Reading a nanobody interface on MutS

The surface covered by the binder consisted of an extended loop near the start of the target chain, one face of a helix, and the edge of the chain's tail. It mixed acidic and hydrophobic side chains. The target was a sequence from the bacterial DNA mismatch repair protein MutS, and the binder was a nanobody. All structures and binding effects described here were computed, and none was measured.

Target sequence: MKNNGEMDAVEIPIDGTLDLHGFRPADIGDLVEAYLHECRSREILRGRIIHGKGIGTLRETVHATLRKLSFVKGFRLGDESSGSWGATLFELQPQDK

Starting nanobody: QVQLVESGGGLVQAGGSLRLSCAASGITLKKYRVGWYRQAPGKERELVAGITPGGIIAYYADSVKGRFTISRDNAKNTVYLQMNSLKPEDTAVYYCAATDYDDPSLQYWGQGTQVTVSS

Predicted complex (target, then binder):
């Protein structure tokens, strides 16, 4: 990666599923926030963030970020019955307009 | 006072490359979602590529994936579109636009730059 004042973005489809595999923990908060804004602007109001199973820093960072965002209606951990094991399911408030 | 200026368009043969620039004054592009759009004669304007505030996430239309790359240089207050493997169907006027996340009606548009791809 060459950094001569130019920043490379990561290509991520805006389809309601964000997979955090391979991202640095320090980038997770900003990534989740940007992703949810993009989802909201496309009226994708429900989705999931894949962070892996168990109790870990990644999951806690995701939940802390979701609590800060005023347009997040709610979130919960996924489980086997929801088919979203290792993920957090989120719901967003629609954008006024 | 706010101005977005596109540059880098022109005439190129199929298979060639062009790099478009969108330079801003009067706003700090880092704070805005920036998109490249294109409009060919007789067709609707379509999103080509977008980049989020801060530059973490990029996204692309299916028709340009793998060929086009959007990037951001915050020091120069500029967003780029690298266009490779150009096809005649990429011929269009290309526009950049900056949109506020909190107020989507707050949009700034450039005047456009012509890209023409000959076979």
């Amino acid at each position: 990666m060459k950094n001569n004042g130019e920043m490379d973005a990561v290509e991520i489809p805006i389809d309601g599923t964000l997979d955090l595999h391979g991202f640095r923990p320090a980038d997770i908060g900003d990534l989740v926030e940007a992703y949810l804004h993009e989802c909201r602007s496309r009226e994708i109001l429900r989705g999931r963030i894949i962070h892996g199973k168990g109790i870990g820093t990644l999951r806690e960072t995701v939940h802390a970020t979701l609590r800060k965002l005023s347009f997040v209606k709610g979130f919960r951990l996924g489980d086997e019955s929801s088919g979203s094991w290792g993920a957090t399911l989120f719901e967003l408030q629609p954008q006024d307009k | 006072q706010v101005q977005l200026v596109e540059s880098g368009g022109g005439l190129v043969q199929a298979g060639g490359s062009l790099r478009l620039s969108c330079a801003a004054s009067g706003i700090t592009l880092k704070k805005y979602r920036v998109g490249w759009y294109r409009q060919a004669p007789g067709k609707e304007r379509e999103l080509v590529a977008g980049i989020t505030p801060g530059g973490i996430i990029a996204y692309y239309a299916d028709s340009v994936k793998g060929r086009f790359t959007i990037s951001r240089d915050n020091a120069k207050n500029t967003v780029y579109l690298q266009m490779n493997s150009l096809k005649p169907e990429d011929t269009a006027v290309y526009y950049c636009a900056a949109t506020d996340y909190d107020d989507p009606s707050l949009q700034y548009w450039g005047q456009g730059t012509q890209v023409t791809v000959s076979s």

Numbering runs sequentially along each chain, without an antibody numbering scheme. Substituted residues belong to the binder, and their contact partners to the target. Each design was made from the current lead, initially the starting nanobody, and compared with it.

1. Y59->K replaced a CDR2 tyrosine that packed on target E38 and hydrogen-bonded to it. Predicted binding was about the same, so the lead stood. The lysine lay near the like-charged target R42, and binder A58 lost its backbone bond to target I12. New contacts with target D27 and D8 may have compensated.

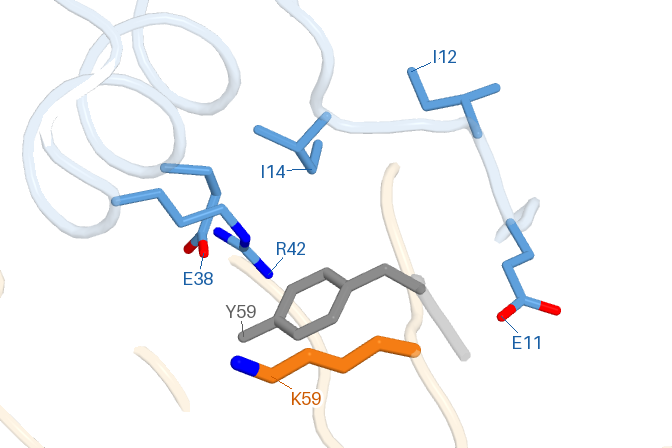
Y59->K beside target I14, E38 and R42, with the old side chain gray, the new one orange and target residues blue. Here and below, any dashes link polar atoms that lie close in one sampled model; the text goes by what most predictions agree on, which may be fewer bonds.

2. Y59->F removed only the hydroxyl from that tyrosine, the group able to hydrogen-bond to target E38. The design was predicted to bind better and became the current lead. Phenylalanine packed on both I14 and E38, suggesting that nonpolar contact here was worth at least as much as the hydrogen bond.

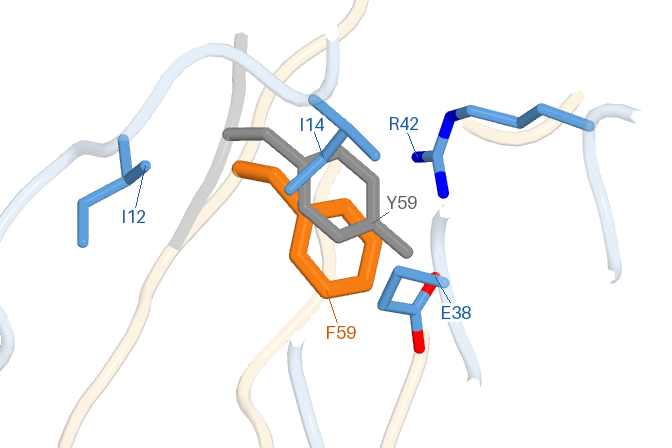
Y59->F with target I12, I14, E38 and R42.

3. G55->N/Y101->K changed a CDR2 glycine that grazed target D8 and A9, and a CDR3 tyrosine that packed on A34, H37 and E38 and hydrogen-bonded to E38. The predicted effect was negative, and the pair was dropped. N55 bonded to the target M7 backbone, while K101 only brushed E33 and H37. Lost helix contacts were a plausible cause, although the substitutions were not separated.

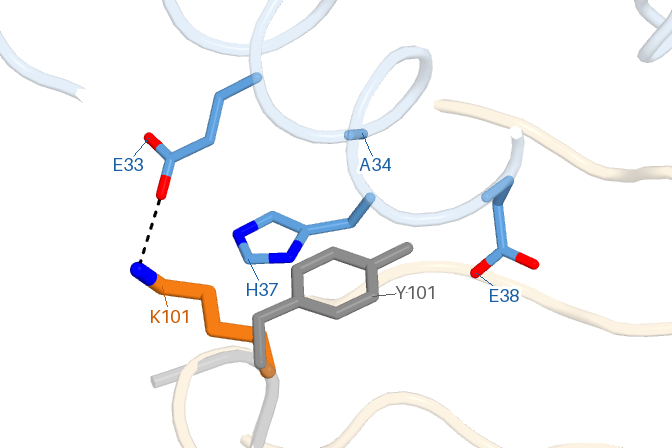
Y101->K with target E33, A34, H37 and E38.

4. F59->R put a positive charge in place of the ring lying on target I14 and E38. This design was predicted to bind more weakly and was set aside. Arginine formed a salt bridge with E38, but gave up I14 and sat near target R42. Repulsion and lost packing probably outweighed the new ion pair.

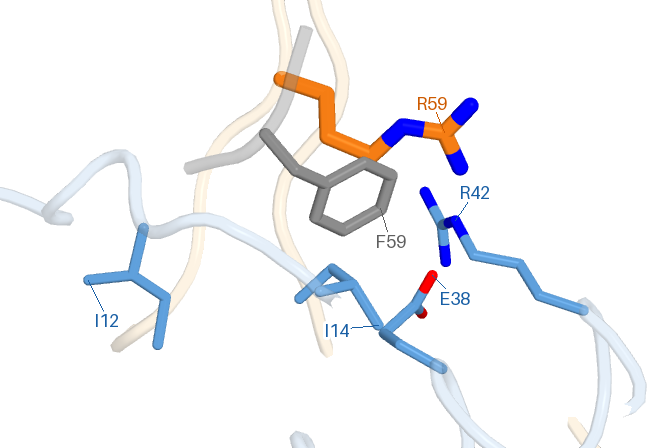
F59->R with target I12, I14, E38 and R42.

5. I56->L/F59->Y altered two CDR2 residues: I56 touched target D27 and L31 and bonded to V10 backbone to backbone, while F59 rested on I14 and E38. Predicted binding hardly changed, and the lead was retained. Leucine kept those contacts and added D30; tyrosine kept I14 and regained the E38 hydrogen bond. Opposing effects could have canceled.

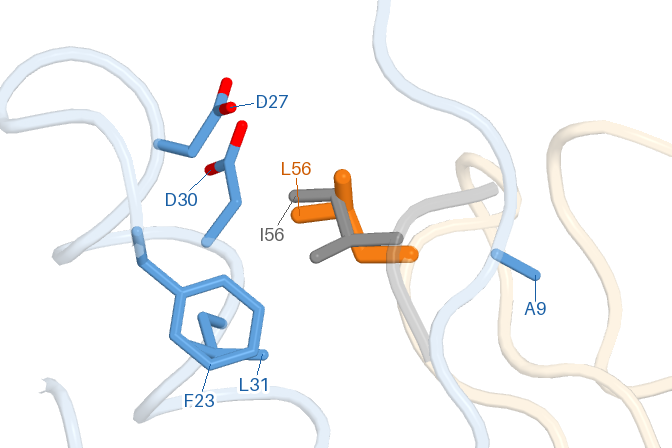
I56->L with target D27, D30 and L31.

6. A58->Y enlarged a CDR2 residue whose backbone hydrogen-bonded to those of target V10 and I12. The predicted effect was neutral, leaving the lead in place. The binder nevertheless shifted, losing its backbone pairing with the loop as Y58 reached target E38 and R42 and binder K31 formed a salt bridge with target D30. One set of contacts had apparently been traded for another.

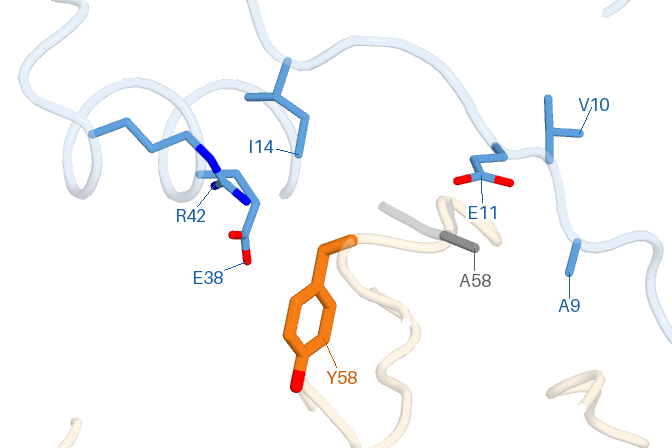
A58->Y with target V10, E11, E38 and R42.

7. Y101->F took the hydroxyl off the tyrosine that lay on target A34, H37 and E38 and hydrogen-bonded to E38. The design was predicted to bind worse and was not kept. All three packing contacts survived, so the missing hydrogen bond was the likely cost in this lead. The same chemical change had been favorable at binder position 59.

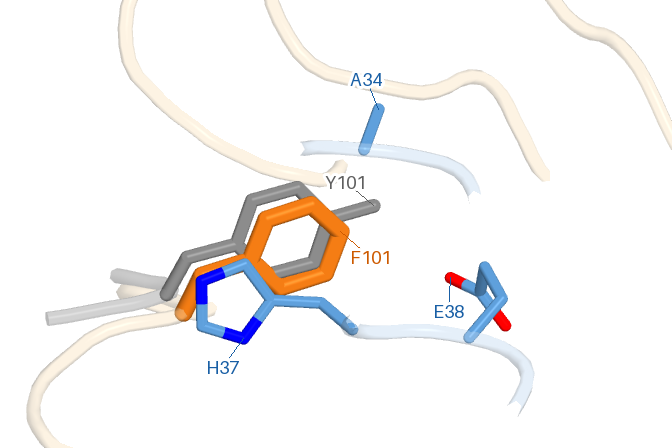
Y101->F with target A34, H37 and E38.

8. Y101->R exchanged the same tyrosine, with its three helix contacts, for a long cationic side chain. Weaker binding was predicted, and tyrosine stayed. Arginine retained target H37 and formed a salt bridge with E33, which seemingly did not repay the loss of A34 and E38.

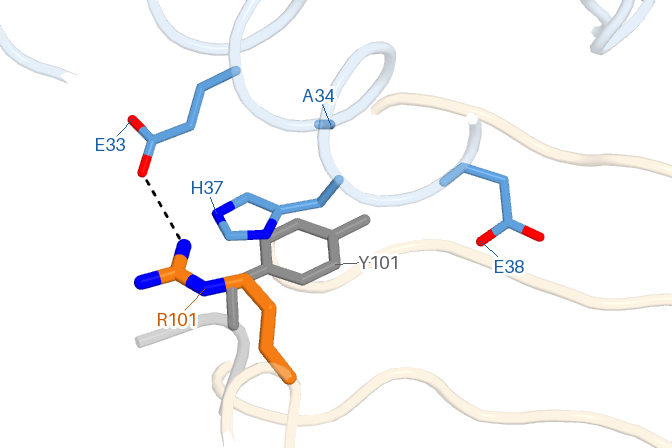
Y101->R with target E33, A34, H37 and E38.

9. G54->K added a side chain at a CDR2 position with no steady target contact. The design was predicted to bind more tightly and took over as lead. Lysine packed on target D30 and formed a salt bridge with it. This charge probably helped because it added an interaction without displacing one.

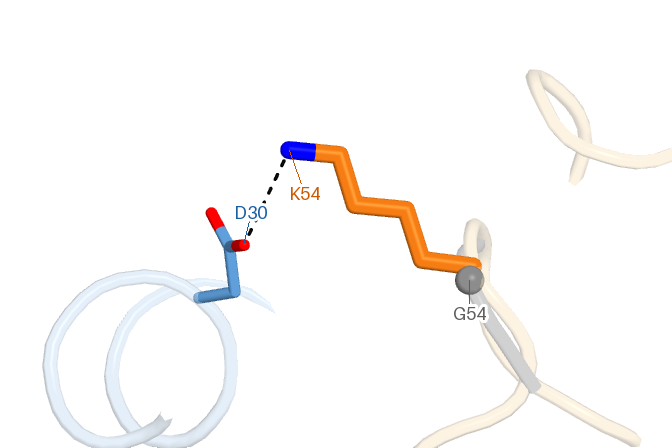
G54->K with target D30.

10. I57->S placed a small polar residue where a CDR2 isoleucine touched target I12, L31, A34 and Y35. The predicted effect was negative, so isoleucine remained. Serine reached only I12, and binder K54 lost its packing on target D30. The hydrophobic patch between loop and helix was probably left underfilled.

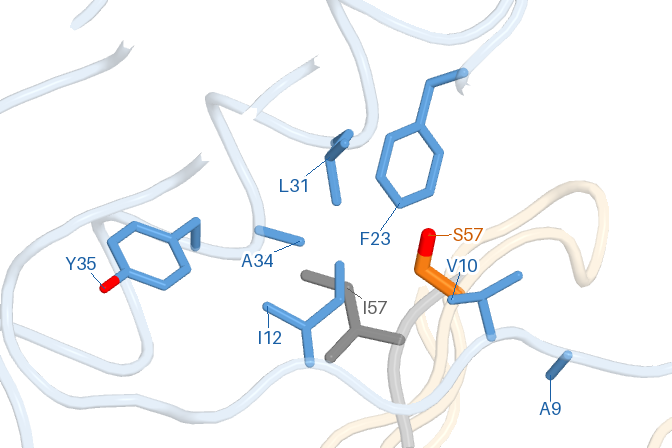
I57->S with target I12, L31, A34 and Y35.

11. I51->L moved the branch point of a CDR2 side chain that packed on target A9. This design was predicted to bind better and was carried forward. Leucine only grazed A9, so the contacts did not explain the gain.

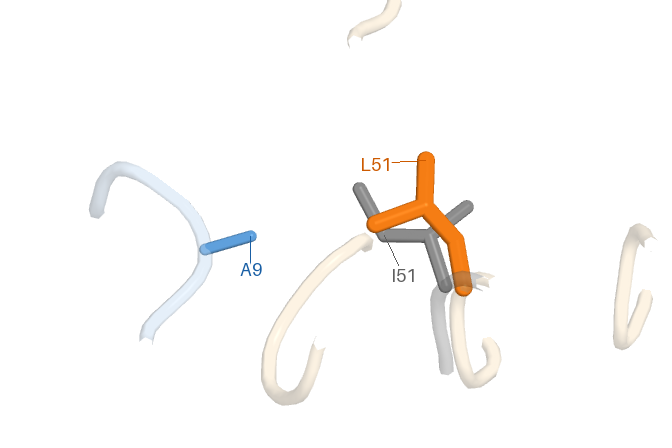
I51->L with target A9.

12. I57->L made the same isomeric swap at the residue contacting target I12, L31, A34 and Y35. It was predicted to bind worse and was discarded. Leucine held three partners but lost A34, which binder Y101 picked up. Together with the serine result, this suggested that shape mattered here as well as hydrophobicity.

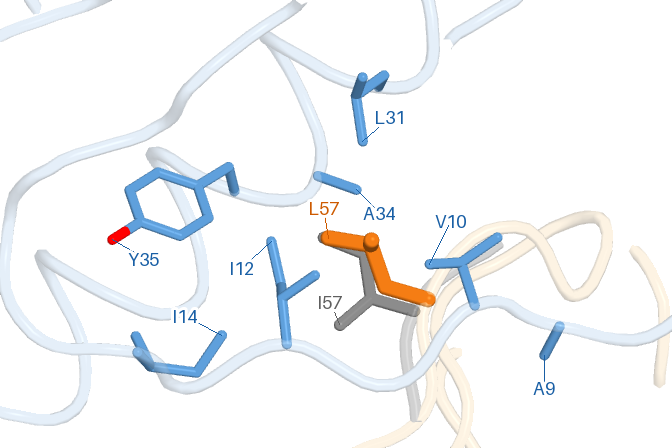
I57->L with target I12, L31, A34 and Y35.

13. G55->N/T99->D replaced a glycine that brushed target A9 and a CDR3 threonine with no steady target contact. The predicted effect was positive, and both substitutions entered the current lead. N55 lightly touched M7, D8 and A9, while D99 made no steady contact. Binder I56 gained target A34 and binder Y101 gained S41, hinting at a closer fit, but neither substitution could be credited alone.

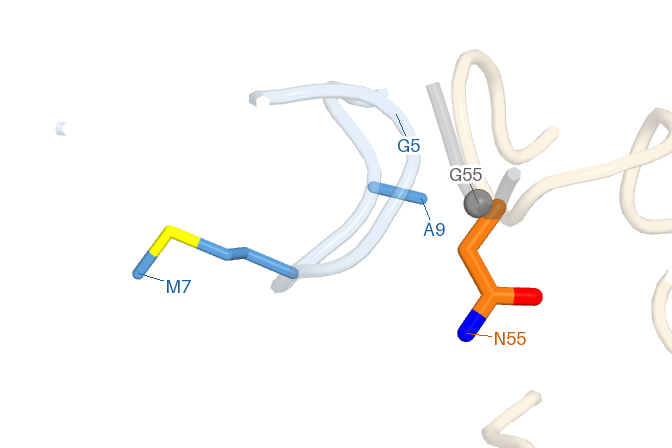
G55->N with target G5, M7 and A9.

14. F59->A removed the ring that covered target I14 and E38. The design was predicted to bind more weakly and was not adopted. Alanine retained only I14, and binder Y101 lost its contacts with target S41 and Q95. A methyl group was probably too small to span this site.

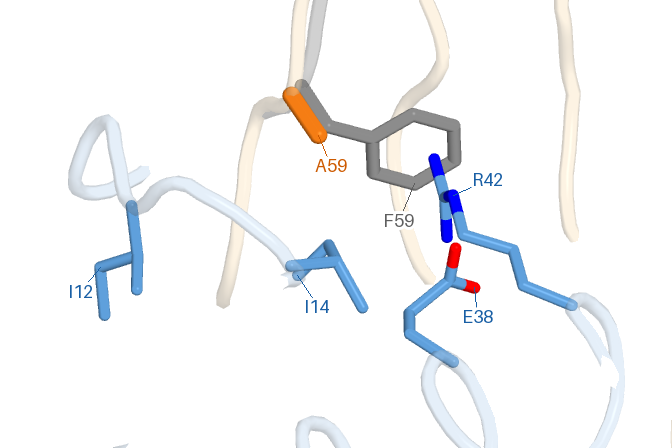
F59->A with target I12, I14, E38 and R42.

15. L51->S/Y101->V shrank a leucine that grazed target A9 and a tyrosine that packed on H37, E38 and S41, with a hydrogen bond to E38 and a backbone bond to Q95. Predicted binding was essentially unchanged, and the lead stayed. Serine made no steady contact, valine kept H37 and Q95, and binder R33 gained packing on target E38. The tyrosine was thus dispensable in this combination, for reasons the contacts left unclear.

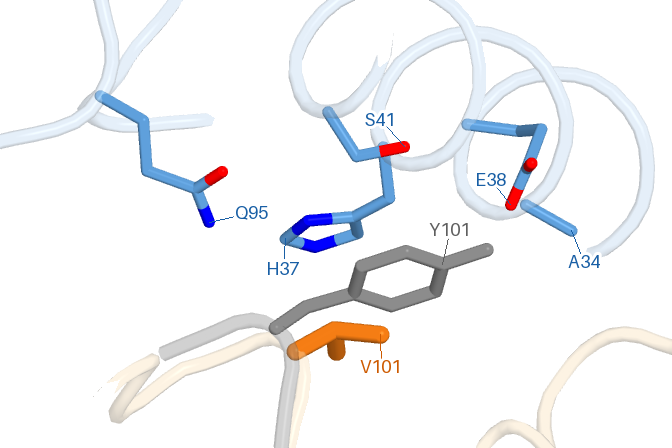
Y101->V with target H37, E38, S41 and Q95.

16. A58->W introduced the largest side chain at the alanine paired with the target V10 and I12 backbones. The design was predicted to bind far worse and was rejected. Tryptophan packed on A9, V10 and E11, but the I12 bond disappeared. Its bulk may have strained the pairing without finding the alternative pose that tyrosine had.

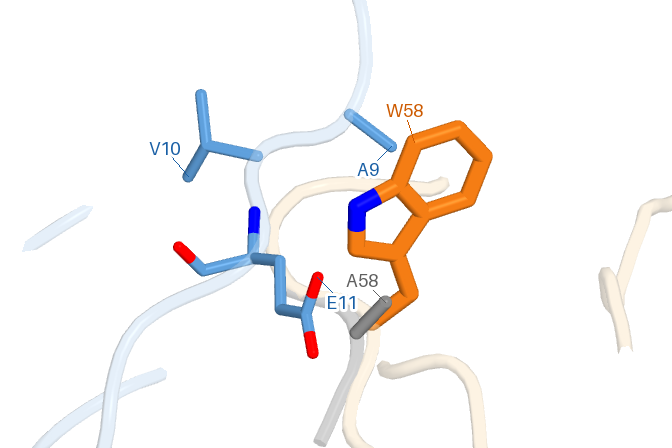
A58->W with target A9, V10 and E11.

17. D102->R reversed the charge of a CDR3 residue that only brushed target H37. The predicted effect was strongly negative, and aspartate was retained. Arginine formed a salt bridge with target E33, but the binder shifted: its I56 and I57 lost target A34, and its Y101 lost S41 while gaining A34. Reaching E33 may have pulled the binder out of a better fit.

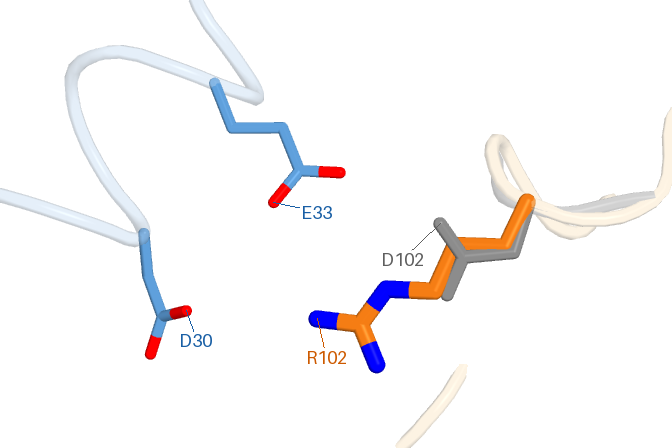
D102->R with target D30 and E33, the old binder laid onto the new pose.

The best overall was design 13, carrying I51->L/G54->K/G55->N/Y59->F/T99->D. It was predicted to bind far better than the starting nanobody, with a confidently modelled interface.

Final nanobody: QVQLVESGGGLVQAGGSLRLSCAASGITLKKYRVGWYRQAPGKERELVAGLTPKNIIAFYADSVKGRFTISRDNAKNTVYLQMNSLKPEDTAVYYCAADDYDDPSLQYWGQGTQVTVSS

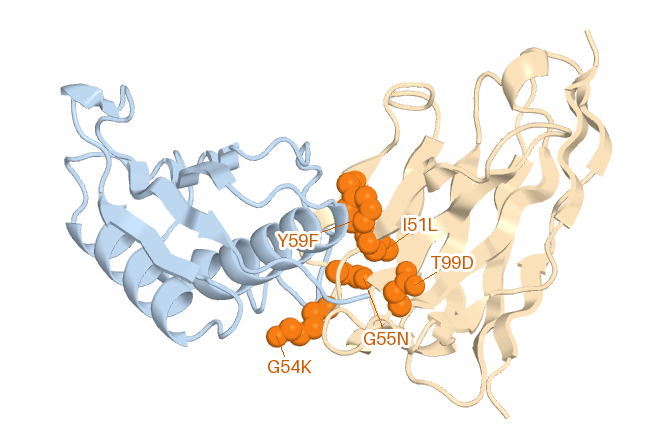
The final complex, with the target pale blue, the binder pale orange and side chains that differ from the start as orange spheres.

The predictions favored an interface centered on CDR2. Binder I56 and a small A58 paired their backbones with the target loop at V10 and I12. Position 57 suited isoleucine, which filled the patch formed by target I12, L31, A34 and Y35. Position 59 suited an aromatic ring across target I14 and E38, preferably phenylalanine, and position 54 a lysine facing target D30. In CDR3, tyrosine at 101 was the best-supported choice against target H37 and E38, although valine was tolerated alongside L51->S. Binder L51 and the N55/D99 pair were also favored, for less clear reasons.

The predictions argued against serine or leucine at binder position 57, tryptophan at 58, alanine or arginine at 59, and phenylalanine or arginine at 101. They also disfavored reaching for target E33 from CDR3. Despite the acidic surface, added positive charge improved predicted binding only where the existing packing was preserved.